Mutations in a nanobody directed at a STAS domain

A tyrosine in a loop is the only aromatic residue at this site on a STAS domain-containing protein from Desulfobacterales. Beside it lies a helical surface of leucines and isoleucines, bordered by aspartates. The binder is a nanobody of 119 residues. All structures and outcomes here come from a structural model, so they are plausible predictions that no experiment has verified.

Target sequence: MEISVLQEKDTVYFVVGGDIDERGADMLTNQFRELTVKAAVTNLILDFKSVAYIGSSGIGAIILFYKKLAQSGGSISIRNVSKEIYDLLSDLDINKIIRIYSA

Starting nanobody: QVKLQESGGGLVQPGGSLRLSCASSVPVVEALAVGWYRQAPGKQRELVAGILMFGSLKYADSVKGRFTISRDDAKNTVFLQMNSLTTEDTAVYYCNALRQVGRRAVRYWGQGTQVTVSS

Co-folded model of the target and the binder:
């Protein structure tokens, strides 16, 4: 899995290339930690265009990002989500706290 | 192979109570979600209650305040306490678990247990 980081003003994009298994979740969490140490982040957008799979560790990481950003008034959203992942996240009510956009 | 077995259904008068149990052949604590769905004749299957992977509880509006979902992780069992039953609660009740299997989230269903509320 690869993570490309793009920034436009107060919005940061994590463009995720690959599966978000246990290792992928650790990589996302490490990238998020580095980001928050260096600067205040207002909006984080995860791009799942190249993501076919997300496991429980990845879902846990996304919820952690939500909680951490909400403490400082920031937000997280997810873009380009496949139908399978959209349905999974909706079944777990993640769409009630994080805005999720289909491809 | 995951197996879910419901019990506790039956015939009950309006205003009565029933407790459904669902025994799981695998650890309930490892599921992404566990819960109960129901299907009345001629209707689509609907969510009744669920326990999601981070402990949050979910109830259909029609059962809030009357039904309580719980689980016993040591016994791998999920329960549905149903109070103040009405004829509108008549349905087949299905235990459900959403589990990670390899690279997929897979839903498992029990065979169902009939609940009939009538005078």

Numbering runs sequentially along each chain, not by an antibody scheme. All mutations are in the binder. Each mutant is made from, and compared with, the incumbent, meaning the best design so far.

The first mutant changes R to F at position 103 and R to Y at position 104, both in CDR3. R103 forms a salt bridge with target D19 and rests on target Y53, while R104 only grazes target Y53 and E84. Predicted affinity is far lower, and the starting design stays. The model cannot place this mutant reliably. Losing positive charge beside an acidic surface is a plausible cause.

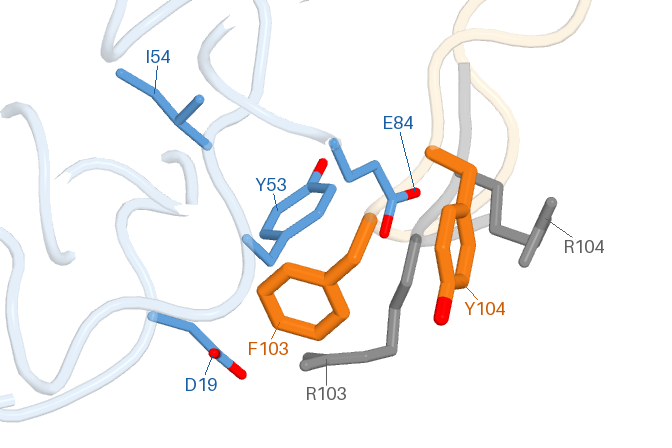
R to F at position 103 and R to Y at position 104, laid onto the earlier pose near target D19, Y53 and E84, with old side chains gray, new ones orange and target residues blue. Each close-up shows one of several predicted models, with close polar atoms joined by dashes; some don't hold up in repeat predictions, and the text doesn't count them.

In CDR2, the next mutant has L to F at position 52 and K to T at position 58. L52 lies against target L92 and D93, and K58 forms a salt bridge with D93, close to the like charge of target K96. The pair is predicted to bind much worse and is dropped. No dependable pose emerges. The ring may crowd the interface, and threonine cannot supply the charge.

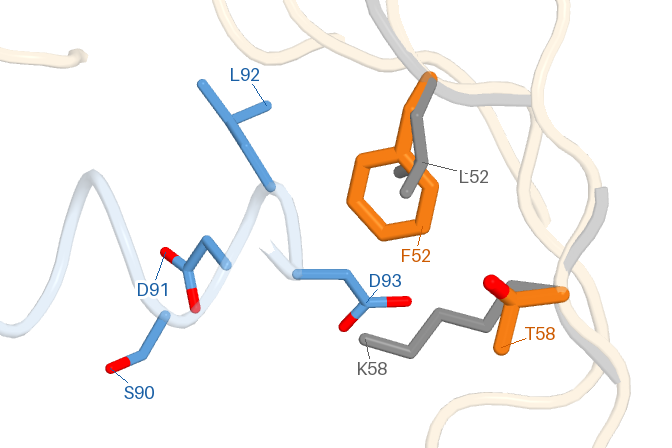
L to F at position 52 and K to T at position 58, laid onto the earlier pose beside target D91, L92 and D93.

L to W at position 52 alters only the leucine that meets target L92 and D93. Predicted affinity is again far lower, and the mutation is discarded. The binding position becomes uncertain, which suggests too little room here for an indole ring.

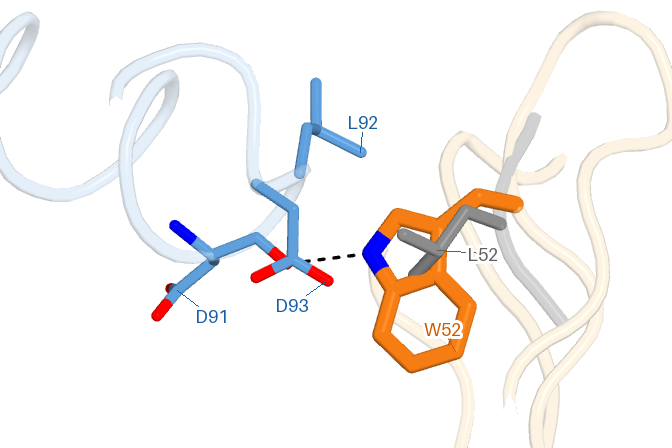
L to W at position 52, with target D91, L92 and D93.

Q to D at position 100 comes with V to I at position 101. Q100 hydrogen-bonds to target Y53 and the backbone of target S56, whereas V101 makes no lasting contact. This mutant is predicted to bind better and becomes the incumbent. D100 keeps those hydrogen bonds and also presses against target Y53 and G55. Binder G102 gains a backbone hydrogen bond to Y53 and binder L32 reaches target L92, although R103 leaves Y53. The shorter aspartate may seat the loop more closely. I101 stays clear of the target, but an indirect contribution cannot be excluded.

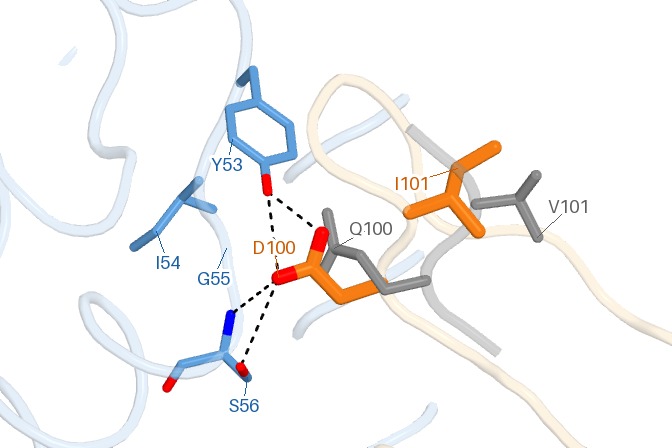
Q to D at position 100 and V to I at position 101, with target Y53, I54, G55 and S56.

R to K at position 104 exchanges a residue that only brushes target Y53 and E84. Predicted affinity is essentially unchanged, so arginine stays. The lysine finds no stable partner. Binder R103 returns to target Y53, while the backbone hydrogen bonds involving binder D100 and G102 disappear, as does the contact of binder A105 with target L88. These shifts may offset each other or matter little.

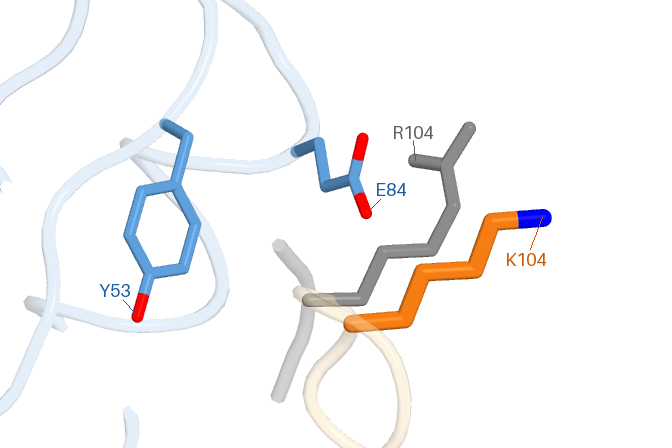
R to K at position 104, near target Y53 and E84.

Another mutant combines L to K at position 52 with G to A at position 102. The leucine touches target L92 and D93, and the glycine makes a backbone hydrogen bond to target Y53. It is predicted to bind far worse, and neither mutation is kept. With no trustworthy pose, the cause is open: a charge against L92 or a less flexible CDR3 could be responsible.

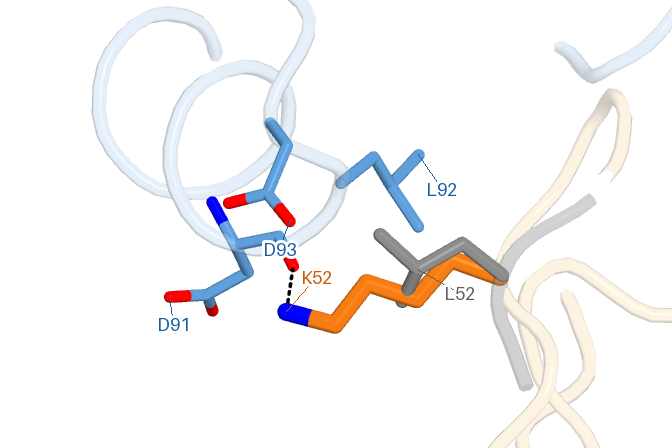
L to K at position 52, beside target D91, L92 and D93.

L to Y at position 32, in CDR1, is paired with S to K at position 56, in CDR2. L32 contacts target S56 and L92, and the binder's own S56 has no regular partner. Predicted affinity is higher, and this mutant takes over as incumbent. Y32 extends the packing to target L88, and K56 forms a salt bridge with target D93. Binder M53 engages target L92, and R103 adds a salt bridge to target D21 and regains Y53. The backbone hydrogen bonds involving binder D100 and G102 are lost, along with the contact between binder A105 and L88. Fuller hydrophobic coverage and added charge pairing could both contribute.

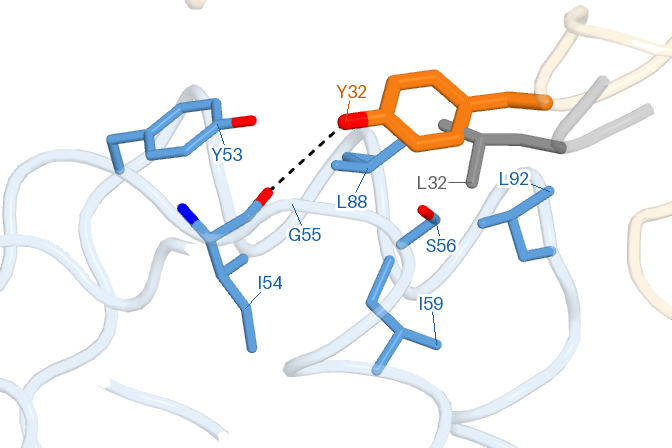
L to Y at position 32, among target Y53, S56, I59, L88 and L92.

Next come M to I at position 53 and K to P at position 56. M53 sits against target S56, I59 and L92, and K56 pairs with target D93. The mutant is predicted to bind about as well, and the incumbent stands. I53 retains only L92, proline makes no persistent contact, and binder D100 stops packing against target Y53. Binder F54 takes up target S56 and I59, which may compensate. The K56 salt bridge appears dispensable in this combination.

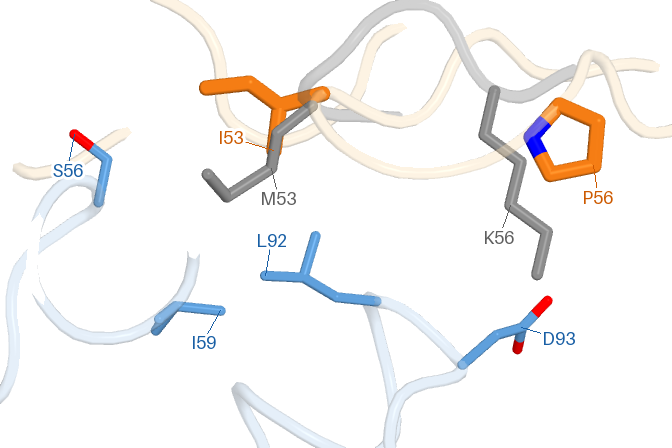
M to I at position 53 and K to P at position 56, with target S56, I59, L92 and D93.

Y to R at position 32 replaces the ring that lies against target S56, L88 and L92. Predicted affinity is much lower, so tyrosine remains. The model settles on no clear pose, probably because a charged group is costly to bury among leucines.

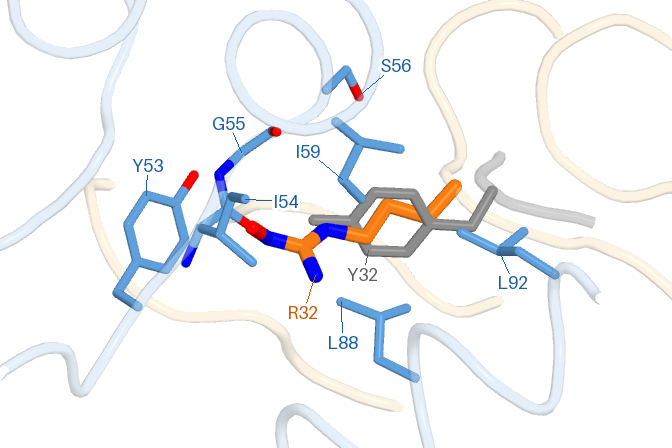
Y to R at position 32, near target S56, I59, L88 and L92.

The following mutant carries F to L at position 54 and R to F at position 103. F54 covers target G60 and I63, and R103 bridges to target D19 and D21 while leaning on target Y53. It is predicted to bind far worse and is set aside. Its placement is unreliable, as with the earlier F103 mutant. That points toward the lost arginine, though the smaller residue at 54 may add to the effect.

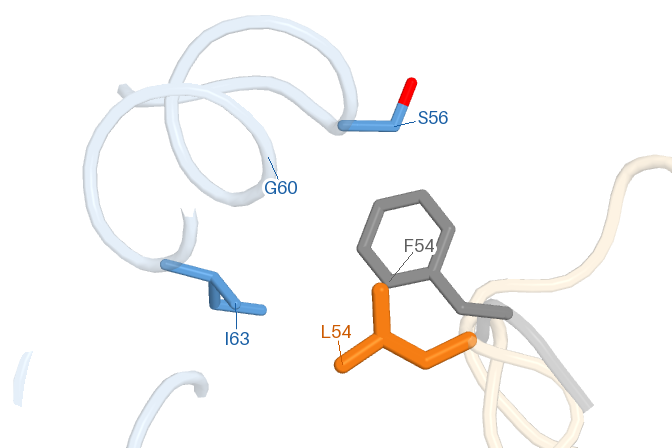
F to L at position 54, laid onto the earlier pose by target S56, G60 and I63.

Y to F at position 32 is joined by A to P at position 33. Y32 contacts target S56, L88 and L92, while A33 hardly reaches L92. Predicted affinity is far lower, and both mutations are rejected. No convincing pose results. Proline may distort the backbone, so the loss cannot be assigned to the missing hydroxyl.

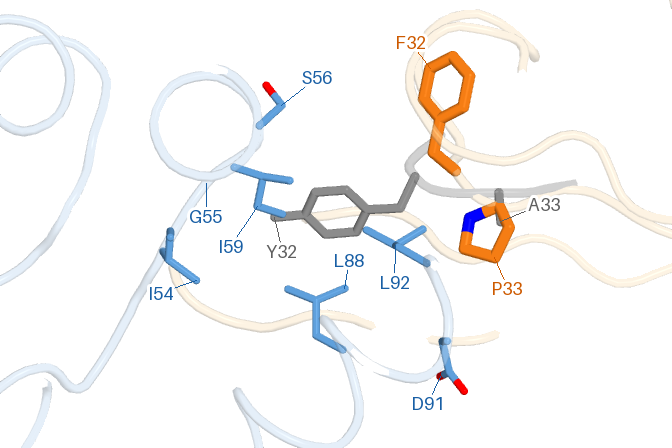
Y to F at position 32 and A to P at position 33, laid onto the earlier pose near target S56, L88 and L92.

Y to E at position 32 puts a carboxylate where the ring meets target S56, L88 and L92. This mutant is predicted to bind much worse, leaving the incumbent in place. It too lacks a reliable pose. Together with the arginine result, this suggests that the patch disfavors charge of either sign.

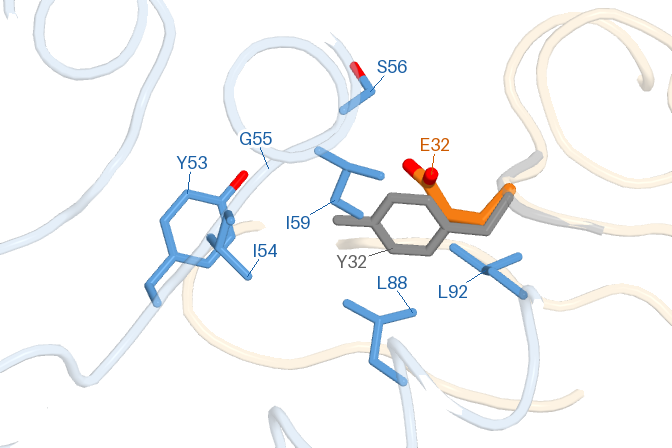
Y to E at position 32, laid onto the earlier pose near target S56, I59, L88 and L92.

L to W at position 52 now accompanies K to Y at position 58. L52 touches target L92 and D93, and K58 pairs with D93 near target K96. Predicted affinity is far lower, and the pair is not retained. The complex is poorly defined. Tryptophan alone gave a similar result, so little can be learned about position 58.

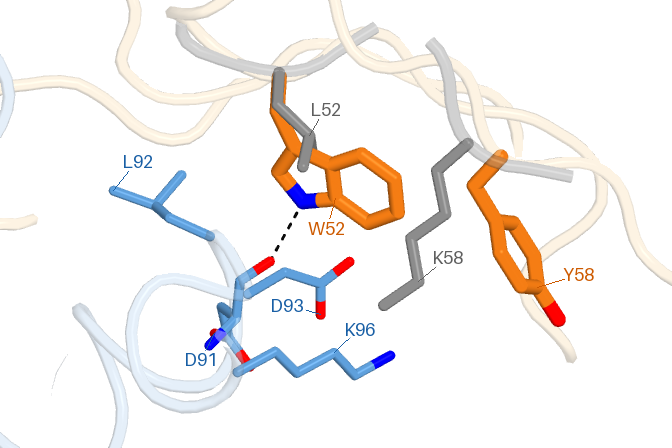
L to W at position 52 and K to Y at position 58, with target D91, L92, D93 and K96.

Y to P at position 32 and L to F at position 52 alter residues that share target L92, with Y32 also on target S56 and L88 and L52 on target D93. The mutant is predicted to bind far worse and is dropped. The model offers no firm placement. Proline may leave a gap on one side of L92 while phenylalanine crowds the other.

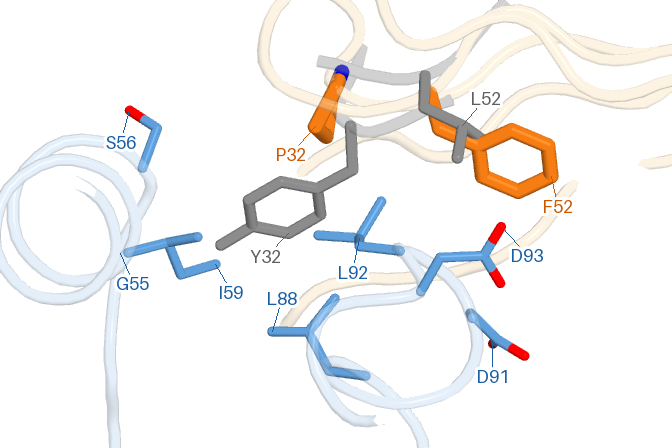
Y to P at position 32 and L to F at position 52, laid onto the earlier pose around target S56, L88, L92 and D93.

M to Y at position 53 changes the side chain resting on target S56, I59 and L92. Predicted affinity is much lower, and methionine stays. The tyrosine keeps L92 but trades the other contacts for target I63 and I94. Binder Y32 picks up I59, and binder K56 loses its salt bridge to target D93. The ring probably cannot fit where methionine lies and disturbs its neighbors.

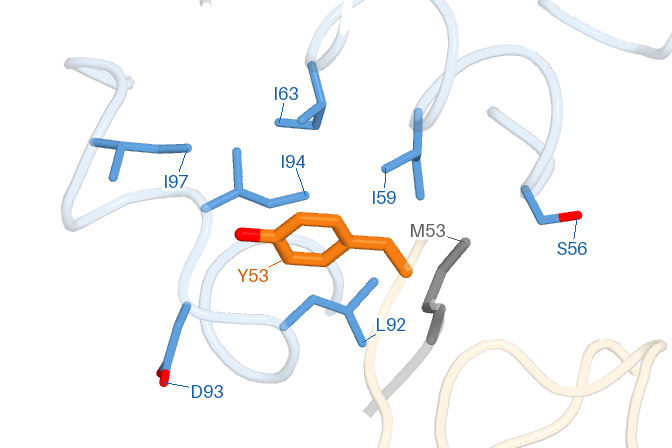
M to Y at position 53, among target S56, I59, I63, L92 and I94.

In CDR3, D to W at position 100 is combined with R to V at position 103. Both original residues lie against target Y53, with D100 hydrogen-bonded to it and R103 also bridging to target D19 and D21. The combination is predicted to bind far worse and is discarded. No credible pose is found. Lost polar interactions and the bulk of tryptophan are both possible causes.

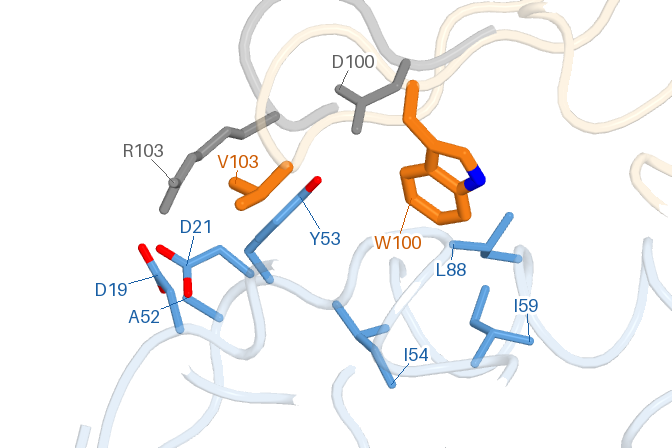
D to W at position 100 and R to V at position 103, laid onto the earlier pose near target D19, D21 and Y53.

Y to L at position 32 and F to L at position 54 remove the rings that contact target S56, L88 and L92, and target G60 and I63, respectively. Predicted affinity is lower, so both rings stay. L32 holds only S56, L54 shifts to target I63 and L64, and binder K56 parts from target D93. The smaller side chains probably cover the surface less fully. Because L54 still allows a pose here, F103 looks the likelier cause of the larger loss when those two were paired.

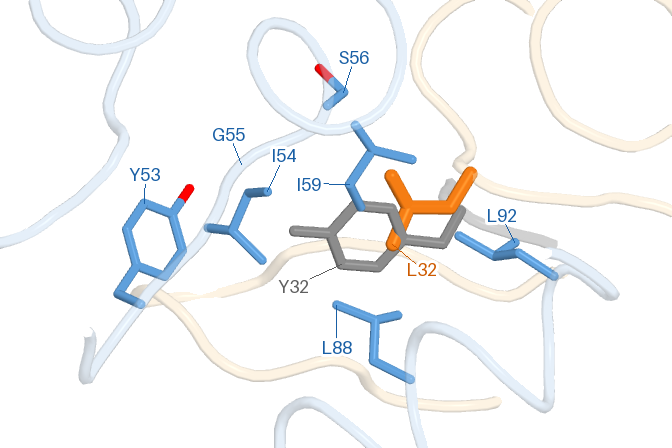
Y to L at position 32, near target S56, I59, L88 and L92.

M to L at position 53 revisits the residue on target S56, I59 and L92. This mutant is predicted to bind better and becomes the incumbent. Leucine preserves those contacts, and binder F54 now also reaches I59. Being less flexible than methionine and branched farther from the backbone than isoleucine, it may fill this space more readily than either.

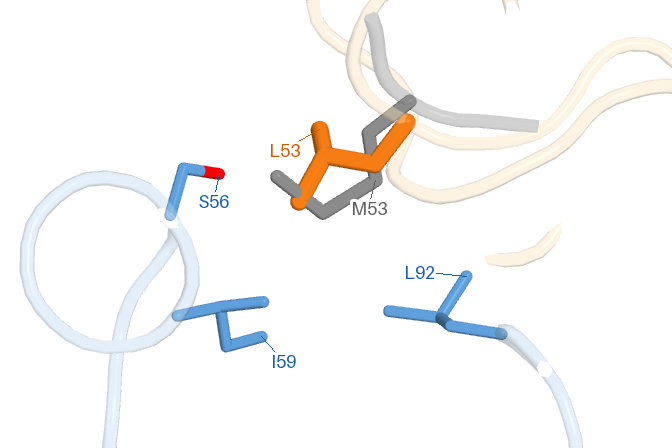
M to L at position 53, with target S56, I59 and L92.

E to T at position 30 comes with R to K at position 104, and neither original residue contacts the target consistently. Predicted affinity is about the same, so neither mutation is adopted. T30 remains unengaged, while K104 forms a salt bridge with target E84. The contacts do not explain why that bridge brings no gain.

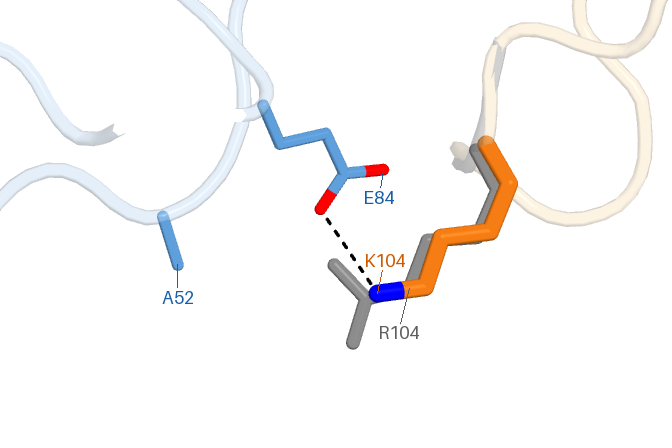
R to K at position 104, near target A52 and E84.

The best design overall carries L to Y at position 32, M to L at position 53, S to K at position 56, Q to D at position 100 and V to I at position 101. It is predicted to bind far better than the start, with a confidently modelled interface in which binder Y32 also hydrogen-bonds to the backbone of target I54.

Final nanobody: QVKLQESGGGLVQPGGSLRLSCASSVPVVEAYAVGWYRQAPGKQRELVAGILLFGKLKYADSVKGRFTISRDDAKNTVFLQMNSLTTEDTAVYYCNALRDIGRRAVRYWGQGTQVTVSS

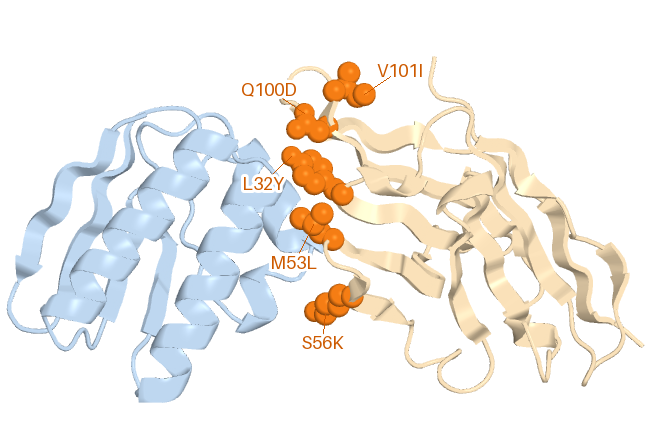
The final complex, with the target pale blue, the binder pale orange and the side chains that differ from the start as orange spheres.

The predictions favor a closely fitted hydrophobic center over target S56, I59, G60, I63, L88 and L92. On the binder, this means tyrosine at 32, leucine at 52 and 53, and phenylalanine at 54, although the last is never tested alone. Target Y53 appears best served by a small hydrogen-bonding residue such as aspartate at binder position 100. Around this center, the favored design sets positive charges against the target's aspartates: R103 at D19 and D21, R107 at D91, and K56 and K58 at D93. Of these, R103 has the most support, K56 looks replaceable, K58 changes only alongside position 52, and R107 is untested. Binder positions 30 and 104 tolerate the modest changes tried. The predictions argue against charge at 32, aromatic rings at 52 or 53, and hydrophobic replacements for R103, and less firmly against proline at 32 or 33.